How do you hold on to a surface where exposed hydrophobic side chains sit between charged groups and a loop of bare backbone? That is the problem posed by this site on a glutaredoxin-related protein from Pasteurellaceae: a binder has to cover the greasy parts while finding partners for the polar ones.

Here is the target: MKPIVYFAPWCPDTAPFFAELERLHADVEKVDMVGNPAGLKAFLKLRDNHPAFESVKQNGYIGIPALLLDNGDVVLDKDQLAAIFNK

And here is our starting minibinder, 92 residues long: GEADDLRFLRGVLSVFAPEVEDLATMRREIDEVEDEDPESVARARRIIDRLRADGVRDVRAAVDRVPDDAKLPPGSPGYRLAARIHRRVFRR

Every structure and outcome that follows is a model's prediction, untested at the bench.

At the start, the binder's first and fourth helices lie against a target helix bearing L40 and L44, while binder E19, R60 and D68 form salt bridges with target R47, D48 and K41, respectively. The binder's fifth helix covers target W10 and V34, and the loop before it meets the backbone of target G35. Each variant is built on the running best and compared with it.

We begin with V63Y, which, per the model, probably does not alter affinity. In the fourth helix, valine touches target L40 and K41; tyrosine touches P37 and L40. Contacts appear at target I62, but binder V66 loses its hydrogen bond to target K41, so gains and losses may cancel. Valine stays.

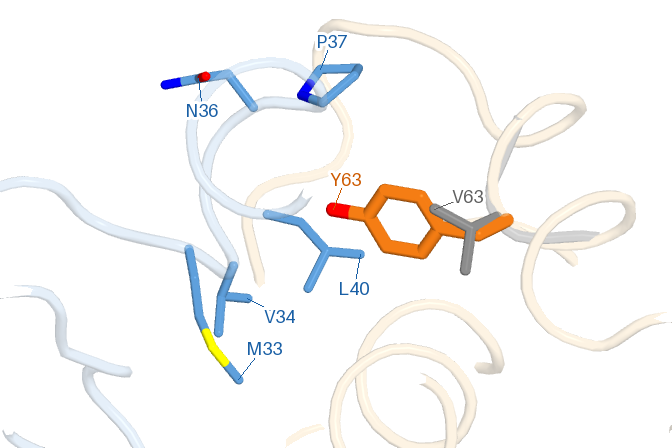
V63Y near target P37 and L40, with the old binder laid onto the new pose, the old side chain gray, the new one orange and target residues blue. These views use one predicted model apiece and draw its polar contacts as dashes; the discussion ignores those that don't recur across predictions.

Grafting D64E onto the running best leaves its predicted grip unchanged. Also in the fourth helix, the aspartate only grazes target K41. The longer glutamate rests against it but forms no salt bridge, and is not carried forward.

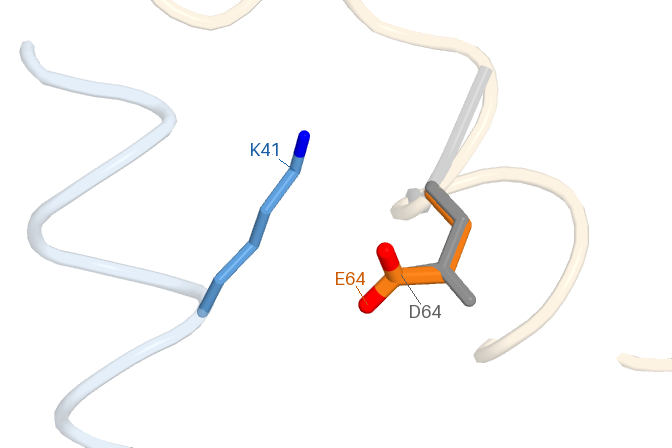
D64E beside target K41.

The P67V variant's computed affinity probably sinks below the running best. This loop proline hardly meets target P37, yet with valine the model cannot place the binder reliably. Proline restricts the backbone, so its role may be to shape the loop.

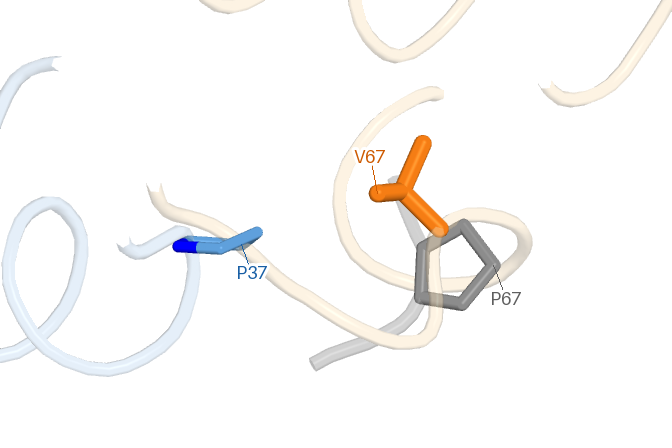
P67V near target P37, laid onto the earlier design's pose.

According to the model, L72V probably makes no difference to affinity. Either residue at this loop position hydrogen-bonds to target G35, backbone to backbone. Binder K71 picks up a contact with target N36, to no evident benefit, and we keep leucine.

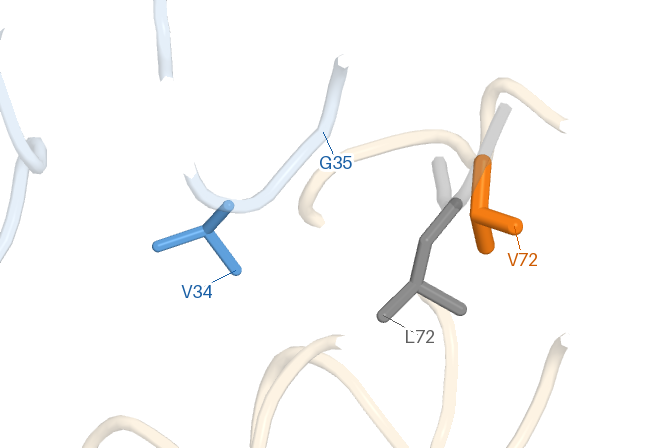
L72V beside target V34 and G35.

Putting D68F into the running best is predicted to loosen its grip. The loop aspartate sits against target A38 and pairs with K41. Phenylalanine cannot make that salt bridge, which may be why no convincing complex emerges.

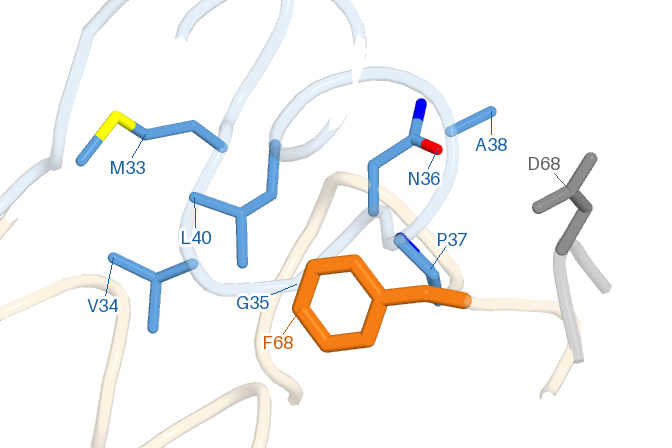
D68F on the earlier design's pose, with target N36, P37 and A38.

The R92H variant's expected affinity stays about level with the running best. The binder's terminal residue trades a glancing touch on target G60 for contact with target P12. A chain end may be too mobile for that to matter, and arginine remains.

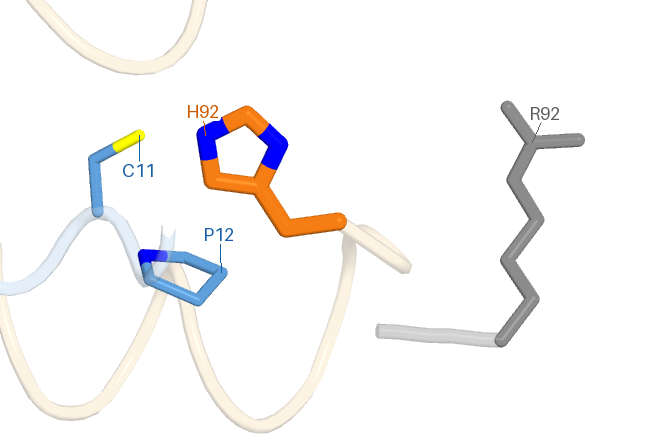
R92H near target C11 and P12, with the old binder laid onto the new pose.

Per the model, L72R probably lowers affinity. Leucine supports the backbone bond to target G35, whereas arginine leaves the binder's placement uncertain. A long, charged side chain may be hard to house where the two backbones meet.

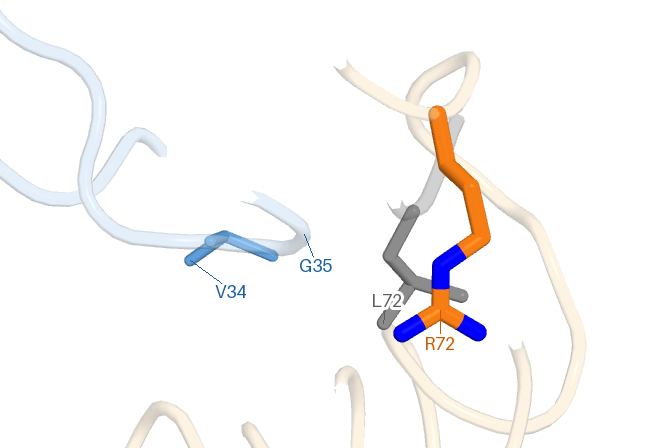
L72R beside target V34 and G35.

Grafting L72A onto the running best greatly improves its predicted grip. The bond to target G35 persists, binder D68 gains a backbone hydrogen bond with target A38, and binder K71 meets target N36. Valine brought that last contact too, so it cannot be the whole explanation. More likely, alanine's small size lets the loop settle in a way leucine, valine and arginine do not. This becomes the running best.

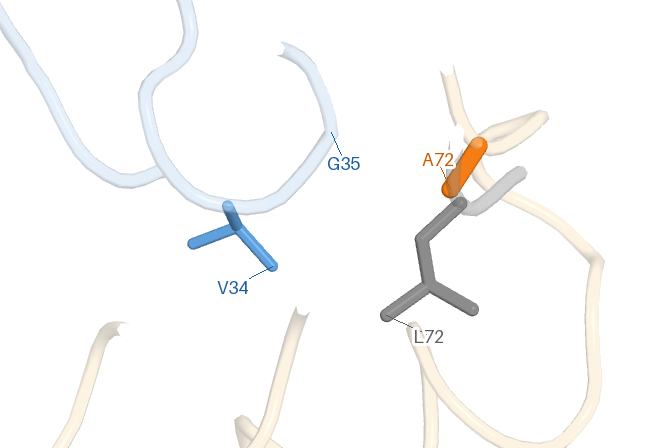
L72A beside target V34 and G35.

The Y79F variant's modelled affinity falls far below the running best. In the fifth helix, tyrosine hydrogen-bonds to target D32 and lies against V34 and G35; phenylalanine keeps only V34. Since the mutation removes just a hydroxyl, the bond to that carboxylate looks important.

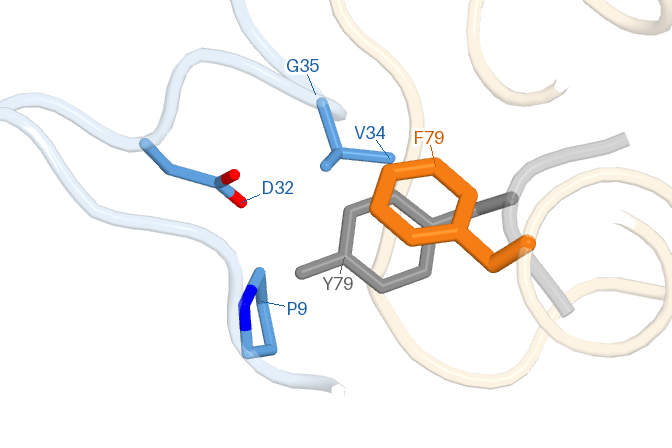
Y79F among target P9, D32, V34 and G35.

The model suggests that R10E/R60A/D64E lowers affinity. In the first helix, E10 makes fuller contact than arginine did, touching target G35, P37 and L40, while E64 merely brushes target K41. Alanine at binder position 60 gives up target L44 and the salt bridge to D48. That loss is a plausible cause, though these mutations cannot be separated here.

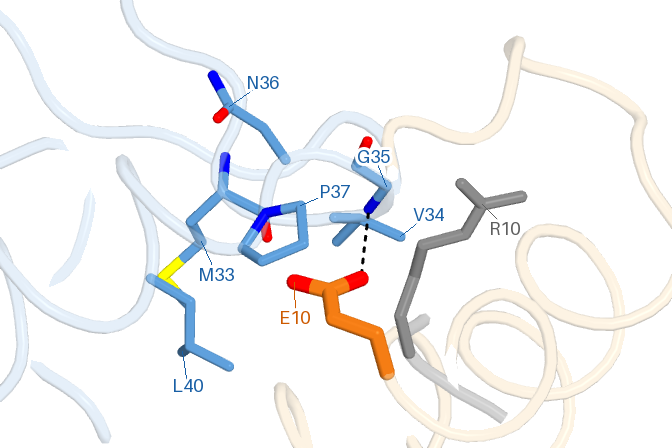
R10E near target G35, P37 and L40.

Adding D64L/D68G/K71L to the running best is expected to loosen its grip severely, and no dependable bound arrangement is found. Binder D64 was only near target K41, but D68 paired with it, and binder K71 touched target N36. Lost charge pairing and a floppier, glycine-containing loop could both contribute.

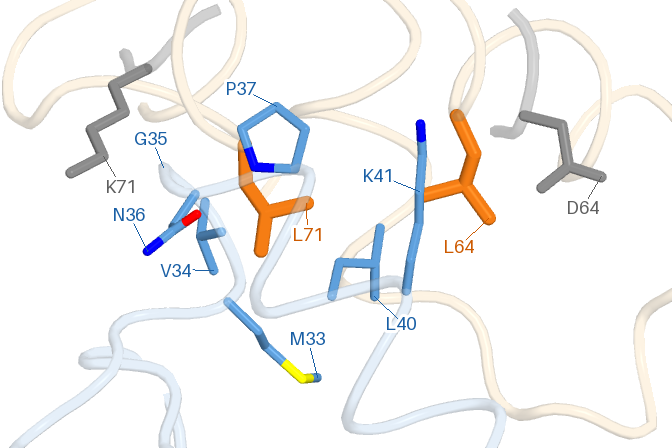
K71L and D64L on the earlier design's pose, near target N36 and K41.

The S14I variant's predicted affinity sinks far below the running best. This first-helix serine rests on target L40, and isoleucine reaches M33 and V34 as well. Despite new contacts at the binder's tail, D68 loses its backbone bond to target A38 and Y79 leaves target G35. The branched side chain may wedge the surfaces out of register.

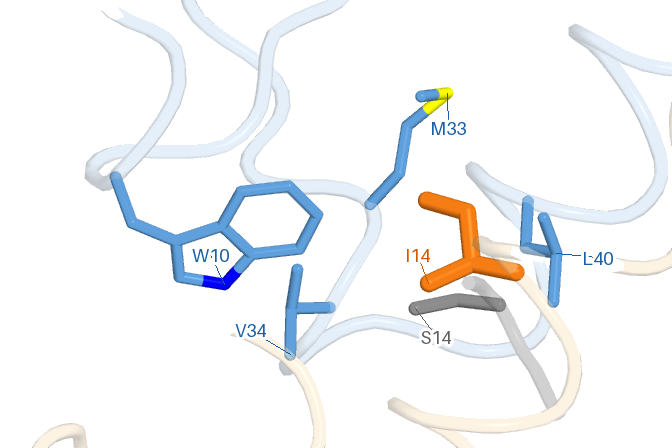
S14I among target W10, M33, V34 and L40.

Per the model, R60E/D68E/R91N probably lowers affinity sharply, leaving no trustworthy placement. Binder position 60 now offers a negative charge to its former partner, target D48, and the acid that paired with target K41 is longer. Binder R91 had no lasting contact. Repulsion is the natural suspect, but it is not tested alone.

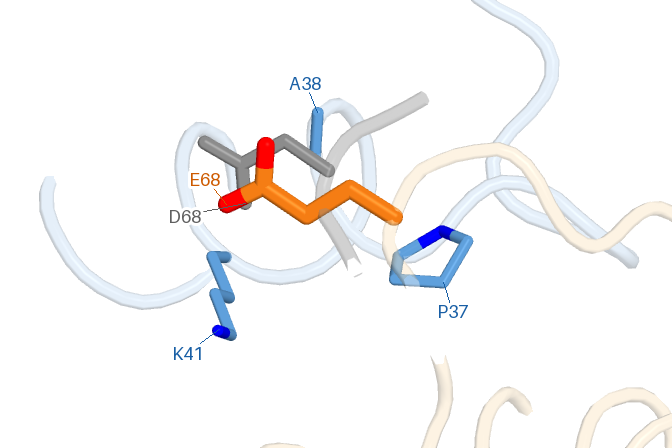
D68E beside target P37, A38 and K41.

Grafting R10Q onto the running best improves its computed grip. Arginine only skims target V34 and P37, whereas glutamine lies against P37 and hydrogen-bonds to the backbone of M33. The shorter, neutral amide seems to suit this loop, even though binder D68 loses its backbone bond to target A38. We carry Q10 forward with A72.

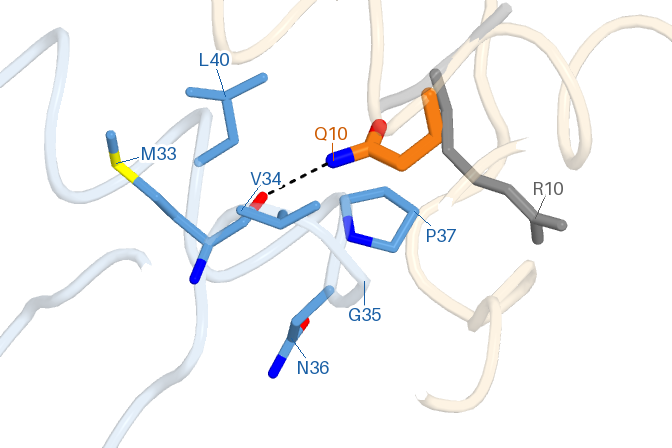
R10Q near target M33, V34 and P37.

The P18W/E19H/Y79H variant's predicted affinity probably rises above the running best. In the loop after the first helix, tryptophan keeps proline's contacts with target R47 and I62 and exchanges L44 for Y61. H19 gives up the salt bridge to target R47, while H79 preserves the hydrogen bond to target D32, as phenylalanine could not. Binder G11 also gains a backbone bond with target V34. No single mutation can take the credit, and all three join the running best.

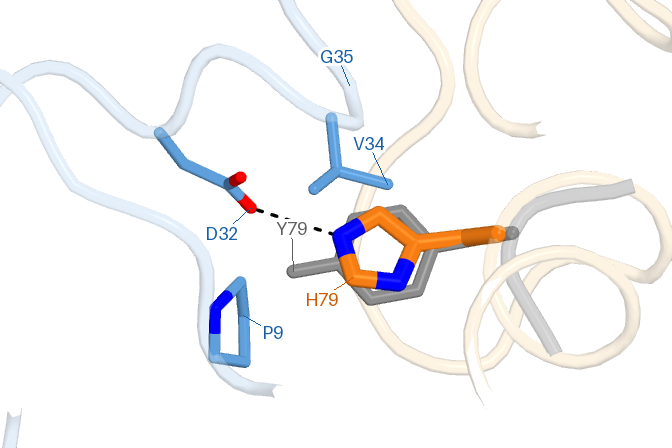
Y79H among target P9, D32, V34 and G35.

In the model, A82T probably reduces affinity. This fifth-helix alanine lightly touches target W10 and V34. Threonine presses on V34, but binder G11 loses its bond to that residue and binder V15 comes off target W10, which suggests there is little spare room.

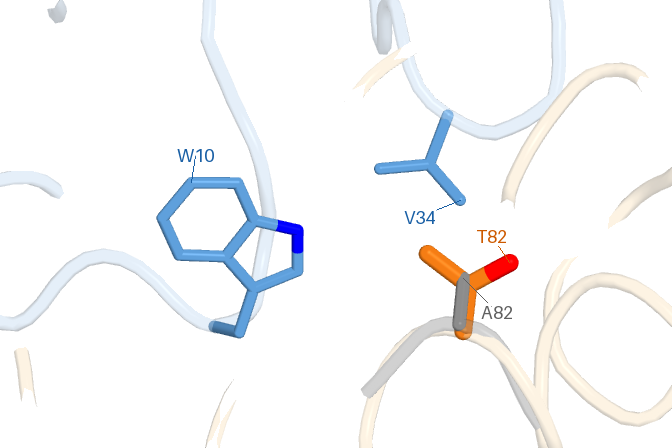
A82T beside target W10 and V34.

Introducing Q10R/V15K/V66H is predicted to weaken the running best's grip drastically, and the model settles on no clear complex. The mutations remove the amide bonded to target M33, put a charge where valine covered target W10, and enlarge the loop residue against target P37. Any of these could be responsible.

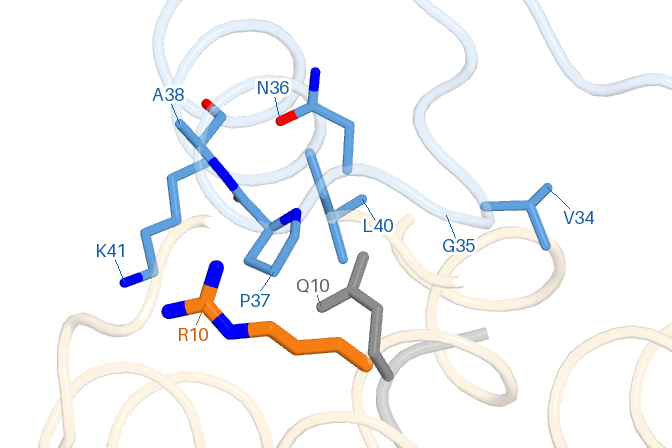
Q10R on the earlier design's pose, near target V34, G35 and P37.

The Q10F variant's expected affinity drops below the running best. The ring spreads over target V34, N36, P37 and L40 but cannot hydrogen-bond to M33, and binder G11 loses its bond to target V34. A well-placed hydrogen bond appears to be worth more here than broad coverage.

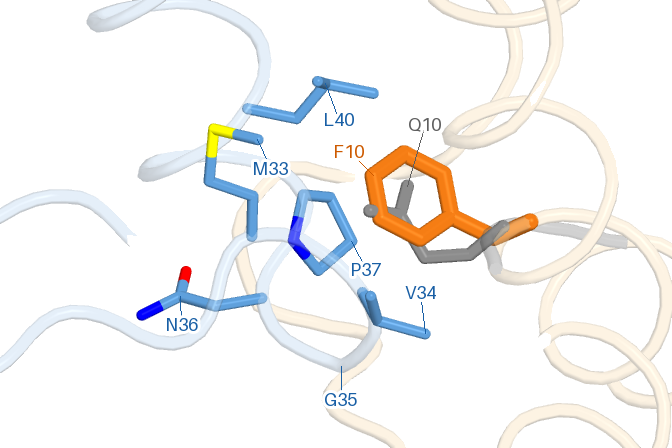
Q10F near target M33, N36, P37 and L40.

Per the model, D68Y probably lowers affinity by a wide margin. Tyrosine still touches target A38 and K41, but the salt bridge is gone, and across the interface binder G11 and W18 lose their backbone hydrogen bonds. Together with D68F, this argues that an aromatic ring cannot stand in for the charge.

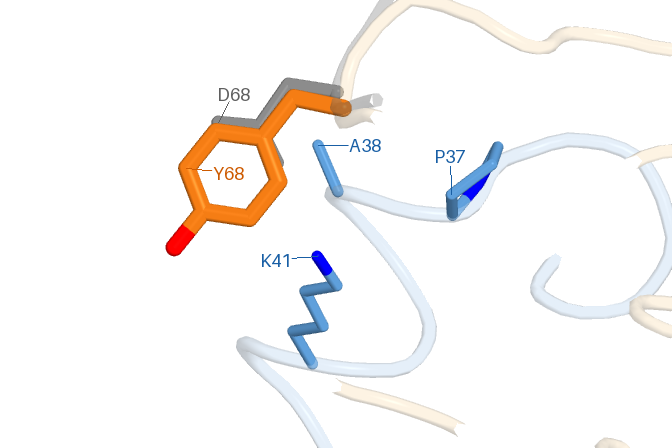
D68Y beside target P37, A38 and K41.

The best design overall therefore carries R10Q/P18W/E19H/L72A/Y79H. It is predicted to bind far better than the start, with a confidently modelled interface.

Here is its sequence: GEADDLRFLQGVLSVFAWHVEDLATMRREIDEVEDEDPESVARARRIIDRLRADGVRDVRAAVDRVPDDAKAPPGSPGHRLAARIHRRVFRR

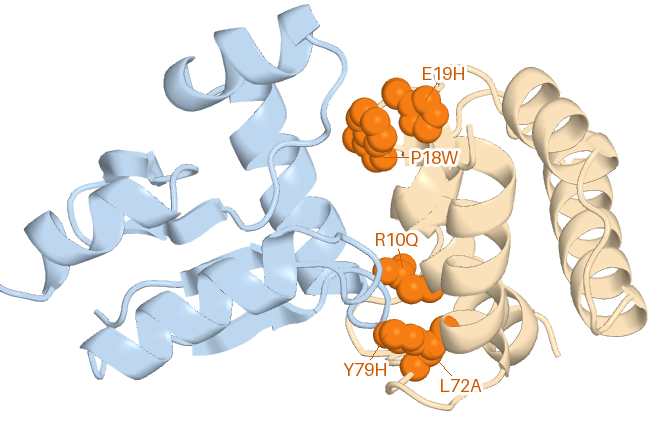
The final complex, with the target pale blue, the binder pale orange and side chains that differ from the start as orange spheres.

So what does this target want? Along its loop from M33 to G35, the predictions favor close approach and hydrogen bonds to the backbone: glutamine at binder position 10, the main chain of G11, and a small alanine at 72. They favor a ring at 79 that can hydrogen-bond to target D32, either tyrosine or histidine. Along the target helix they favor complementary charges, with aspartate at 68 for target K41 and, on less direct evidence, arginine at 60 for target D48.

Binder V15, A17, V63 and V66 supply the nonpolar contacts with target W10, L44, L40 and P37, respectively, and tryptophan fits at 18, though it was tried only alongside other mutations. The predictions argue against added bulk at 14 and 82, arginine at 72, aromatic rings at 10 and 68, and trading the loop proline at 67 for valine. On this surface, extra contact tends not to pay in the model when it displaces a hydrogen bond or a salt bridge.